Engineer: What surface does this minibinder cover on its target, a minor capsid protein from Bacillota?

The target sequence: MIVTNLYNNVYRMLSNSEAVLNYLQIDSSLLEEELLLLKARKIQKRSKPQNLTEYIPLITFYTPPGGRIDTDNYLVYSTPVVFDVYTTDNVDLAHNISSSLVELFNNKFPIMCGLESYETKFLTAYESSVDQNNVYCFTTVIEFSVTV

The starting binder: GMSLYALMVYLNKNHPKVHQVVQRQRMDIVKENPGFSKREVYKLWLDKMKSYAENLDDFMELYEKEKGDVEDSEEEIKELLEKVIKVLERILAQ

Predicted complex (target, then binder):
């Protein structure tokens, strides 16, 4: 429940960020039905990207296994969220997308539906290995802290 | 009356430095008081907002540490704090 709500809120914040959409090459002038579909293809609530070749550049995001962060308040759920950015061997684009994620979330108090959010924090970023030729993956990890 | 959610959306968009300080006070209360219910947190949050509305210089010290592209006058900030106070009082009266 809380993880599902977190995923839905993170998706909404990414899909409404002009900087993120521009870097993902999502044309905001598309008809609403086409825009919603393209956003869902390029911003995926999962660890393994689907249809990568068709929709690159794209972002996946997920909470890692065993990732819950202990807090002094047991009512607060704190977790890293792992954002994997995939580009066609374009390092600068992947790093720009990562920077836009940091700008969107680091030291912010996101407004969420169904959750109260505390300060989100950038934790780390690094290059991730990918078994596909000409695909570059750059990972950004951001801590979210939420309560119901 | 305006809901807390709607007010926070408004503050985040139009007065982001105020939004950051106000929310950070709530976060600090939660960290300092493990096990407090939302209602208990809101009572302390209300007390902090009232204190800052009465002594704006203390709020401005925190405000100046926050980053943002919008600069607010002290008169605007006091009015915004009074709006937060009113919303919290309404919630706690229920």

Analyst: Mostly loops, where the target presents hydrophobic F109, I111 and Y118 alongside acidic E116 and E119. Binder helix 1 meets I111, helix 2 runs across F109, Y118 and both acids, and helix 3 reaches E116. The structures, and each edit's effect on binding, are computed rather than measured.

Engineer: With the starting design as the reference, what does Q23E/R24K do?

Analyst: Predicted affinity is far lower. In the reference, both helix 2 residues lie against target F109, and R24 forms a salt bridge with target E119. The candidate has no reliable placement. Adding an acid near an acidic surface may hurt, as may losing arginine's broad charged group.

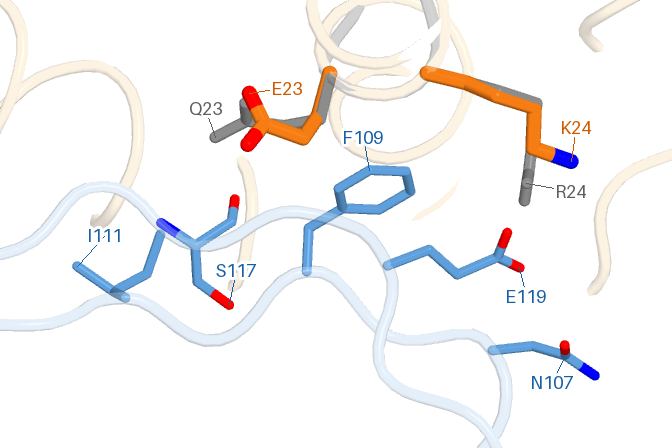
Q23E/R24K overlaid on the earlier pose near target F109 and E119, with old side chains gray, new ones orange and target residues blue. In every panel, a dashed line is a polar contact in that particular model; a bond that most other predictions lack is treated as absent in the text.

Engineer: What about M8L, in helix 1?

Analyst: It is predicted to improve binding. Methionine only grazes target I111, whereas leucine rests against it, plausibly because its branched shape fits better. This candidate becomes the reference.

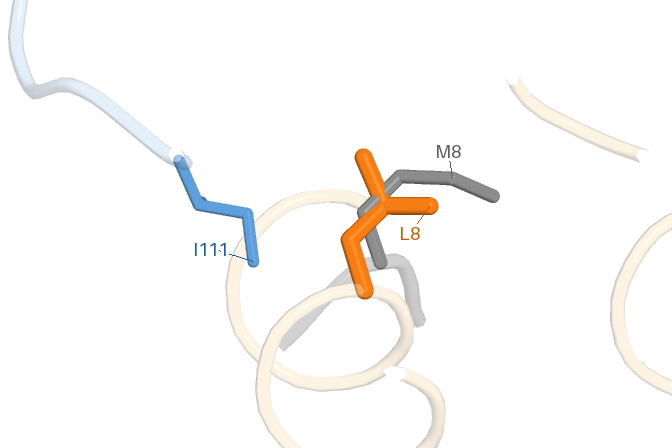
M8L beside target I111.

Engineer: And G35Q/Y42L?

Analyst: The pair is predicted to impair binding severely. Helix 3's Y42 leans on target E116 and hydrogen-bonds to it; leucine lacks the hydroxyl and keeps no lasting contact. The binder's loop position 35 stops brushing target N73, Y74 and L75, and binder Q20 leaves target F109. Either edit could be responsible.

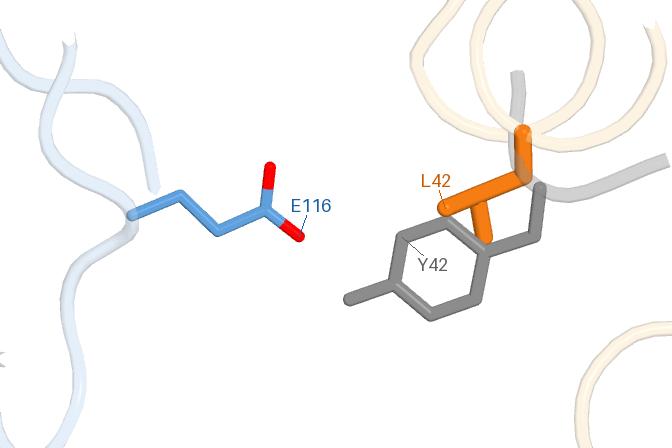
Y42L beside target E116.

Engineer: How does M27Y fare, in helix 2?

Analyst: Predicted affinity is essentially unchanged. Tyrosine covers target F109, Y118 and E119 as methionine does, and binder H19 gains contact with target I111. The ring apparently offers no net advantage, so the reference stays.

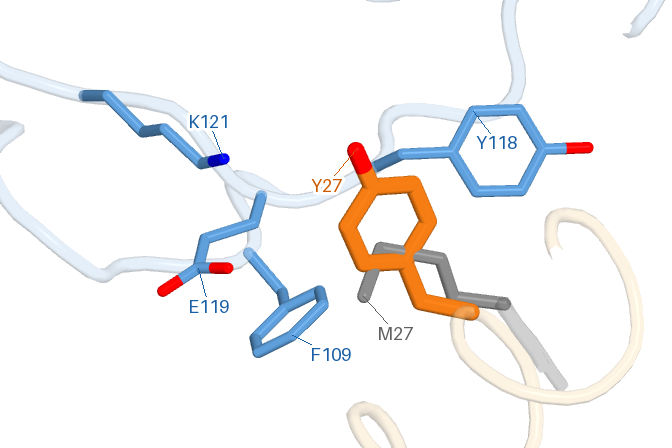
M27Y among target F109, Y118, E119 and K121.

Engineer: What happens with H19Y/M27S?

Analyst: Predicted affinity is higher, and both edits carry forward. Where helix 2's H19 skims target F109 and I111, tyrosine lies against both and hydrogen-bonds to the F109 backbone. Serine keeps contact with target F109 and Y118 while bonding to the E119 backbone. These gains seem to outweigh binder Y5 and L8 loosening from target M112 and I111, respectively, though this candidate cannot divide the credit.

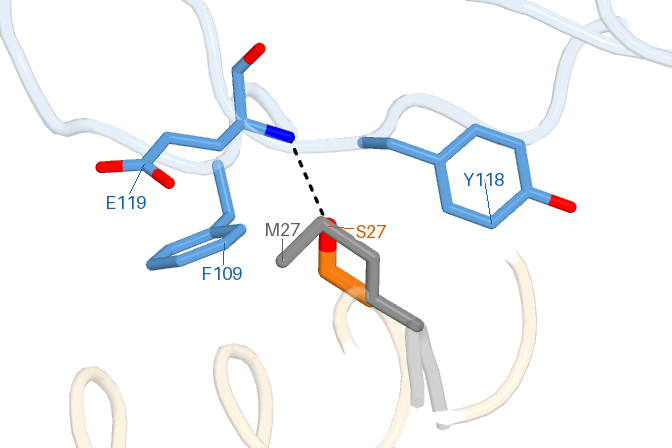
M27S with target F109, Y118 and E119.

Engineer: And V30T/K38L?

Analyst: Predicted affinity is much lower. In helix 2, threonine still meets target Y118, but position 30 loses its backbone hydrogen bond to target N73. In helix 3, leucine hardly reaches target E116, where lysine offered contact and a complementary charge. Binder S27 also loses its hold on target Y118 and E119, so the disturbance appears to spread.

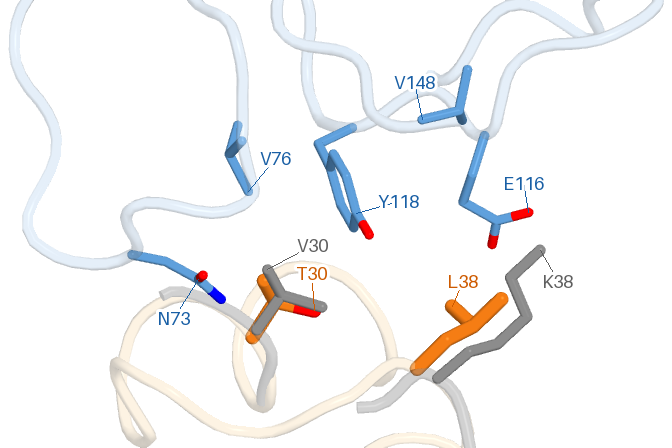
V30T/K38L near target N73, E116 and Y118.

Engineer: What does L4K/Q20N give?

Analyst: It is predicted to improve binding and becomes the reference. Helix 1's L4 has no stable target contact, but lysine forms a salt bridge with target E116. In helix 2, the shorter asparagine loses glutamine's hydrogen bond to the target's N107 backbone and most contact with F109. Binder N12 also eases off target I111. The salt bridge is the likeliest benefit, although it isn't isolated.

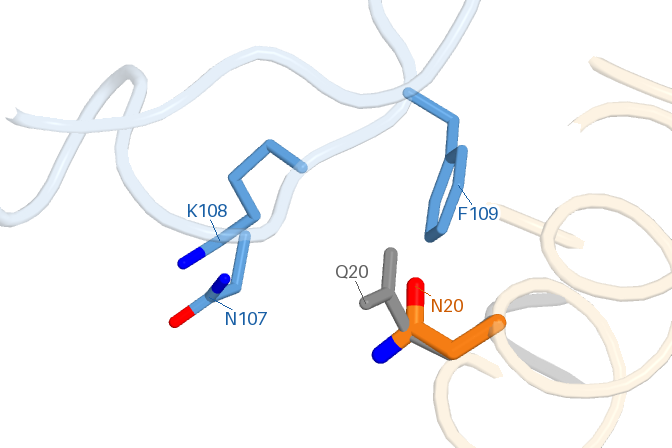
Q20N beside target N107, K108 and F109.

Engineer: How about V30F/F36N?

Analyst: This candidate's predicted affinity is far lower. Phenylalanine keeps position 30's backbone bond to target N73 and lies against both N73 and Y118. The binder's loop position 36 loses only a faint touch on N73. The contacts don't explain so large a drop.

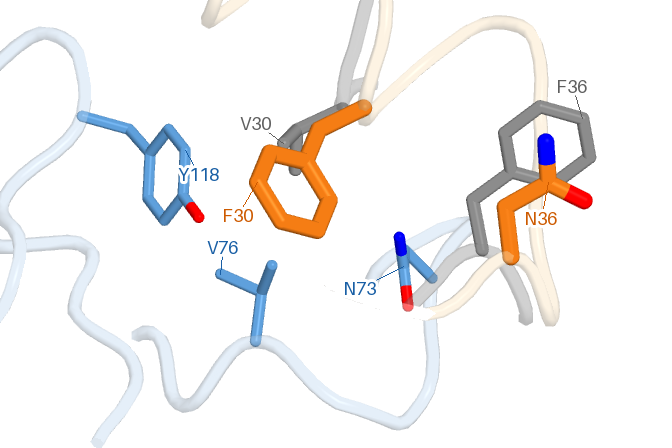
V30F/F36N near target N73, V76 and Y118.

Engineer: And Q23Y alone?

Analyst: It is predicted to impair binding greatly. Glutamine sits against target F109, and with tyrosine the binder has no dependable docked arrangement. A rigid ring may be too bulky here, even beside an aromatic partner.

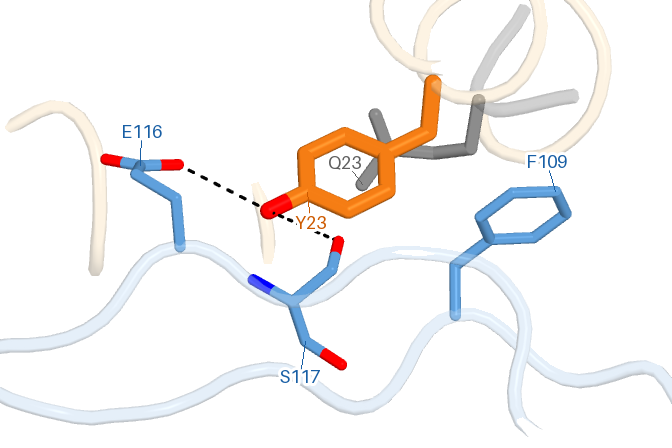
Q23Y near target F109, E116 and S117.

Engineer: What if S27M restores the methionine?

Analyst: Predicted affinity is much lower. Methionine touches target F109, Y118 and E119, but serine's hydrogen bond to the E119 backbone disappears, as does binder P34's contact with target D72. This isolates serine's value in the current reference, probably because a small hydroxyl-bearing side chain can approach the backbone closely.

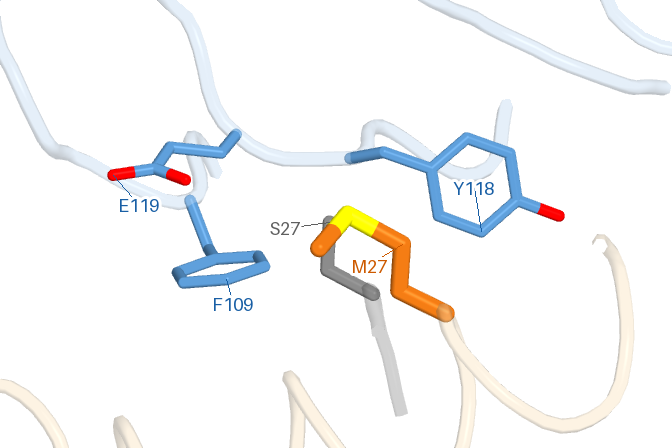
S27M with target F109, Y118 and E119.

Engineer: What about K4L/S27F?

Analyst: Together they are predicted to impair binding sharply. Leucine gives up the salt bridge to target E116. Phenylalanine contacts target F109, Y118 and E119 without serine's backbone bond. Hydrophobic bulk seems a poor substitute for these polar links, though each edit's share is unknown.

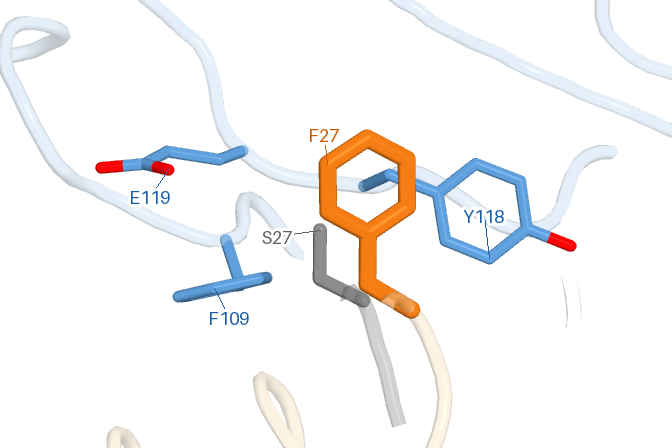
S27F among target F109, Y118 and E119.

Engineer: And N12F/R26L?

Analyst: Predicted affinity is far lower, and the binder's placement becomes uncertain. In the reference, helix 1's N12 only brushes target I111. Helix 2's R26 pairs with target E116, hydrogen-bonds to the S117 backbone and rests on Y118. Leucine can supply neither polar interaction, making R26L the stronger suspect, without clearing N12F.

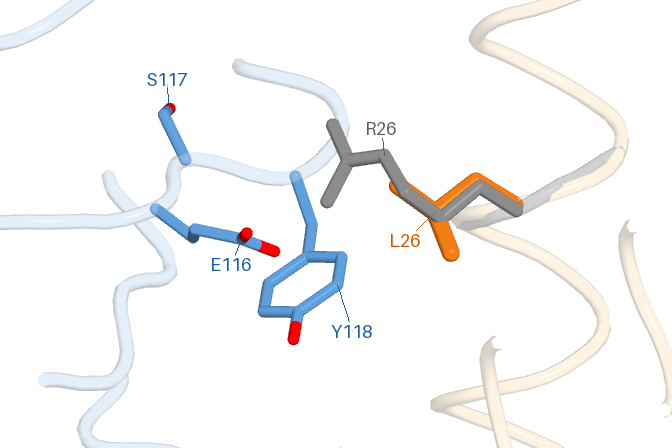
R26L overlaid on the earlier pose near target E116, S117 and Y118.

Engineer: How does Y19K/N33T come out?

Analyst: With much lower predicted affinity. No trustworthy pose emerges, so only the old contacts offer clues. Lysine probably cannot reproduce tyrosine's fit over target F109 and I111. The binder's N33 bonds to target N73 through its own backbone, and branched threonine might reshape that binder loop.

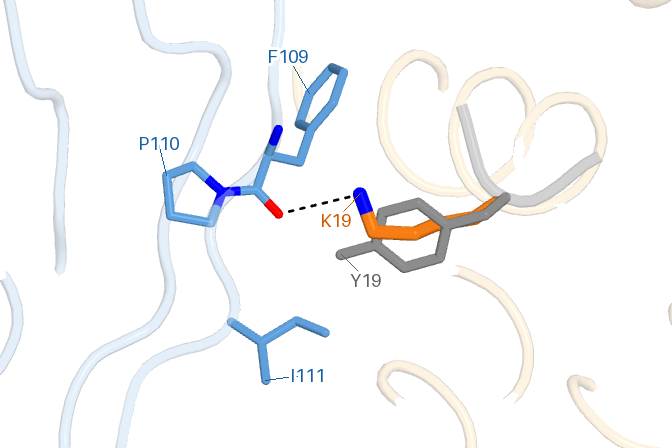
Y19K beside target F109, P110 and I111.

Engineer: What does V9I/S27E do?

Analyst: It is predicted to impair binding heavily, and the bound arrangement is unresolved. Helix 1's V9 already meets target I111, so isoleucine might crowd it. Glutamate replaces serine's hydrogen-bond donor with a longer, negative side chain near target E119. Repulsion is plausible, but the edits aren't separated.

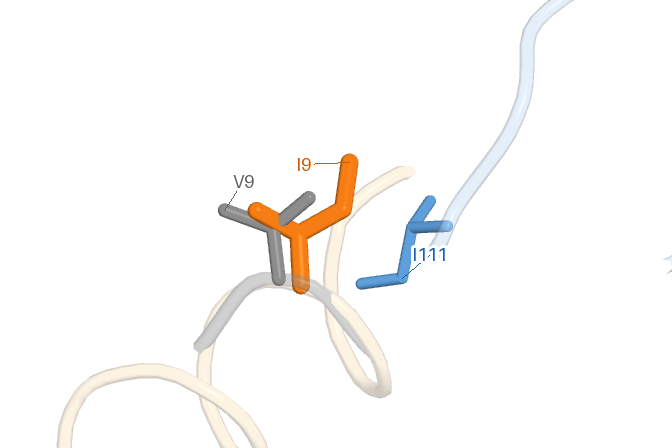
V9I overlaid on the earlier pose beside target I111.

Engineer: And R24F?

Analyst: Predicted affinity is far lower. Phenylalanine touches target F109 and E119 but cannot form arginine's salt bridge, and binder S27 loses its links to target Y118 and E119. Closer contact of binder N12 with target I111, and binder V30 with target N73, doesn't compensate. Arginine's charge likely matters, perhaps also by keeping S27 seated.

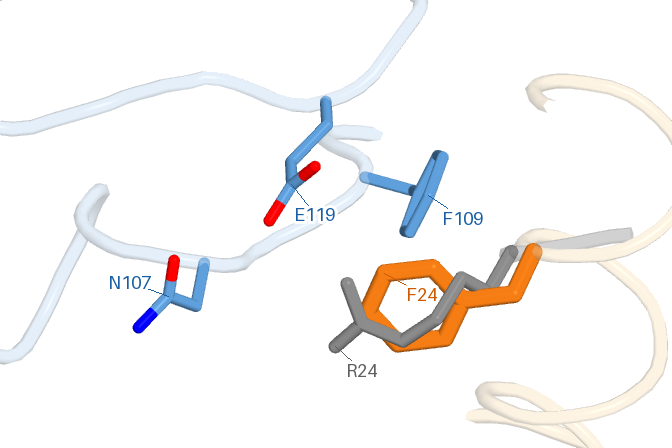
R24F near target N107, F109 and E119.

Engineer: What about L8V?

Analyst: Predicted affinity stays about level. In this reference, leucine only grazes target I111. Valine makes fuller contact without an evident benefit, so leucine is retained.

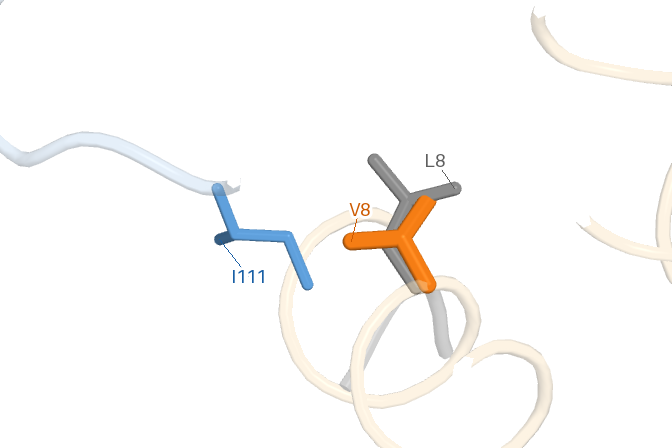
L8V beside target I111.

Engineer: Which design is best overall?

Analyst: The one carrying L4K/M8L/H19Y/Q20N/M27S. Its predicted affinity is far higher than the starting design's, and its interface is modelled with confidence.

Its sequence: GMSKYALLVYLNKNHPKVYNVVQRQRSDIVKENPGFSKREVYKLWLDKMKSYAENLDDFMELYEKEKGDVEDSEEEIKELLEKVIKVLERILAQ

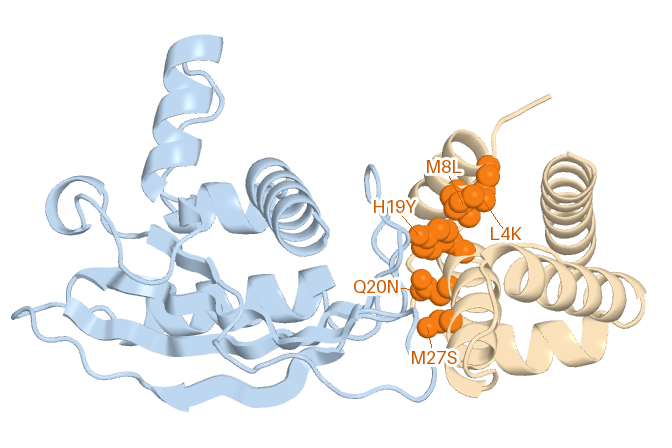
The whole final complex, with the target pale blue, the binder pale orange and side chains that differ from the start as orange spheres.

Engineer: So what does this target want from a binder?

Analyst: The predictions favor hydrophobic cover combined with backbone hydrogen bonds and positive charge. Binder helix 2 carries most of the interface. It does best with tyrosine at 19 over target F109 and I111, glutamine at 23 against F109, and arginines at 24 and 26 for target E119 and E116. A small serine at 27 bonds to the E119 backbone, while binder K31 pairs with that residue's charge.

Around this core, binder K4, K38 and Y42 give target E116 charged or hydrogen-bonding partners, and binder Y5 and V9 cover target I111. The backbones of binder V30 and N33 engage target N73. Binder position 8 accepts leucine or valine.

The predictions disfavor tyrosine at 23, phenylalanine at 24 and bulk in place of serine at 27. Less certainly, since the evidence comes from paired edits, they argue against adding acids at 23 or 27, or replacing the partners of target E116 with leucine.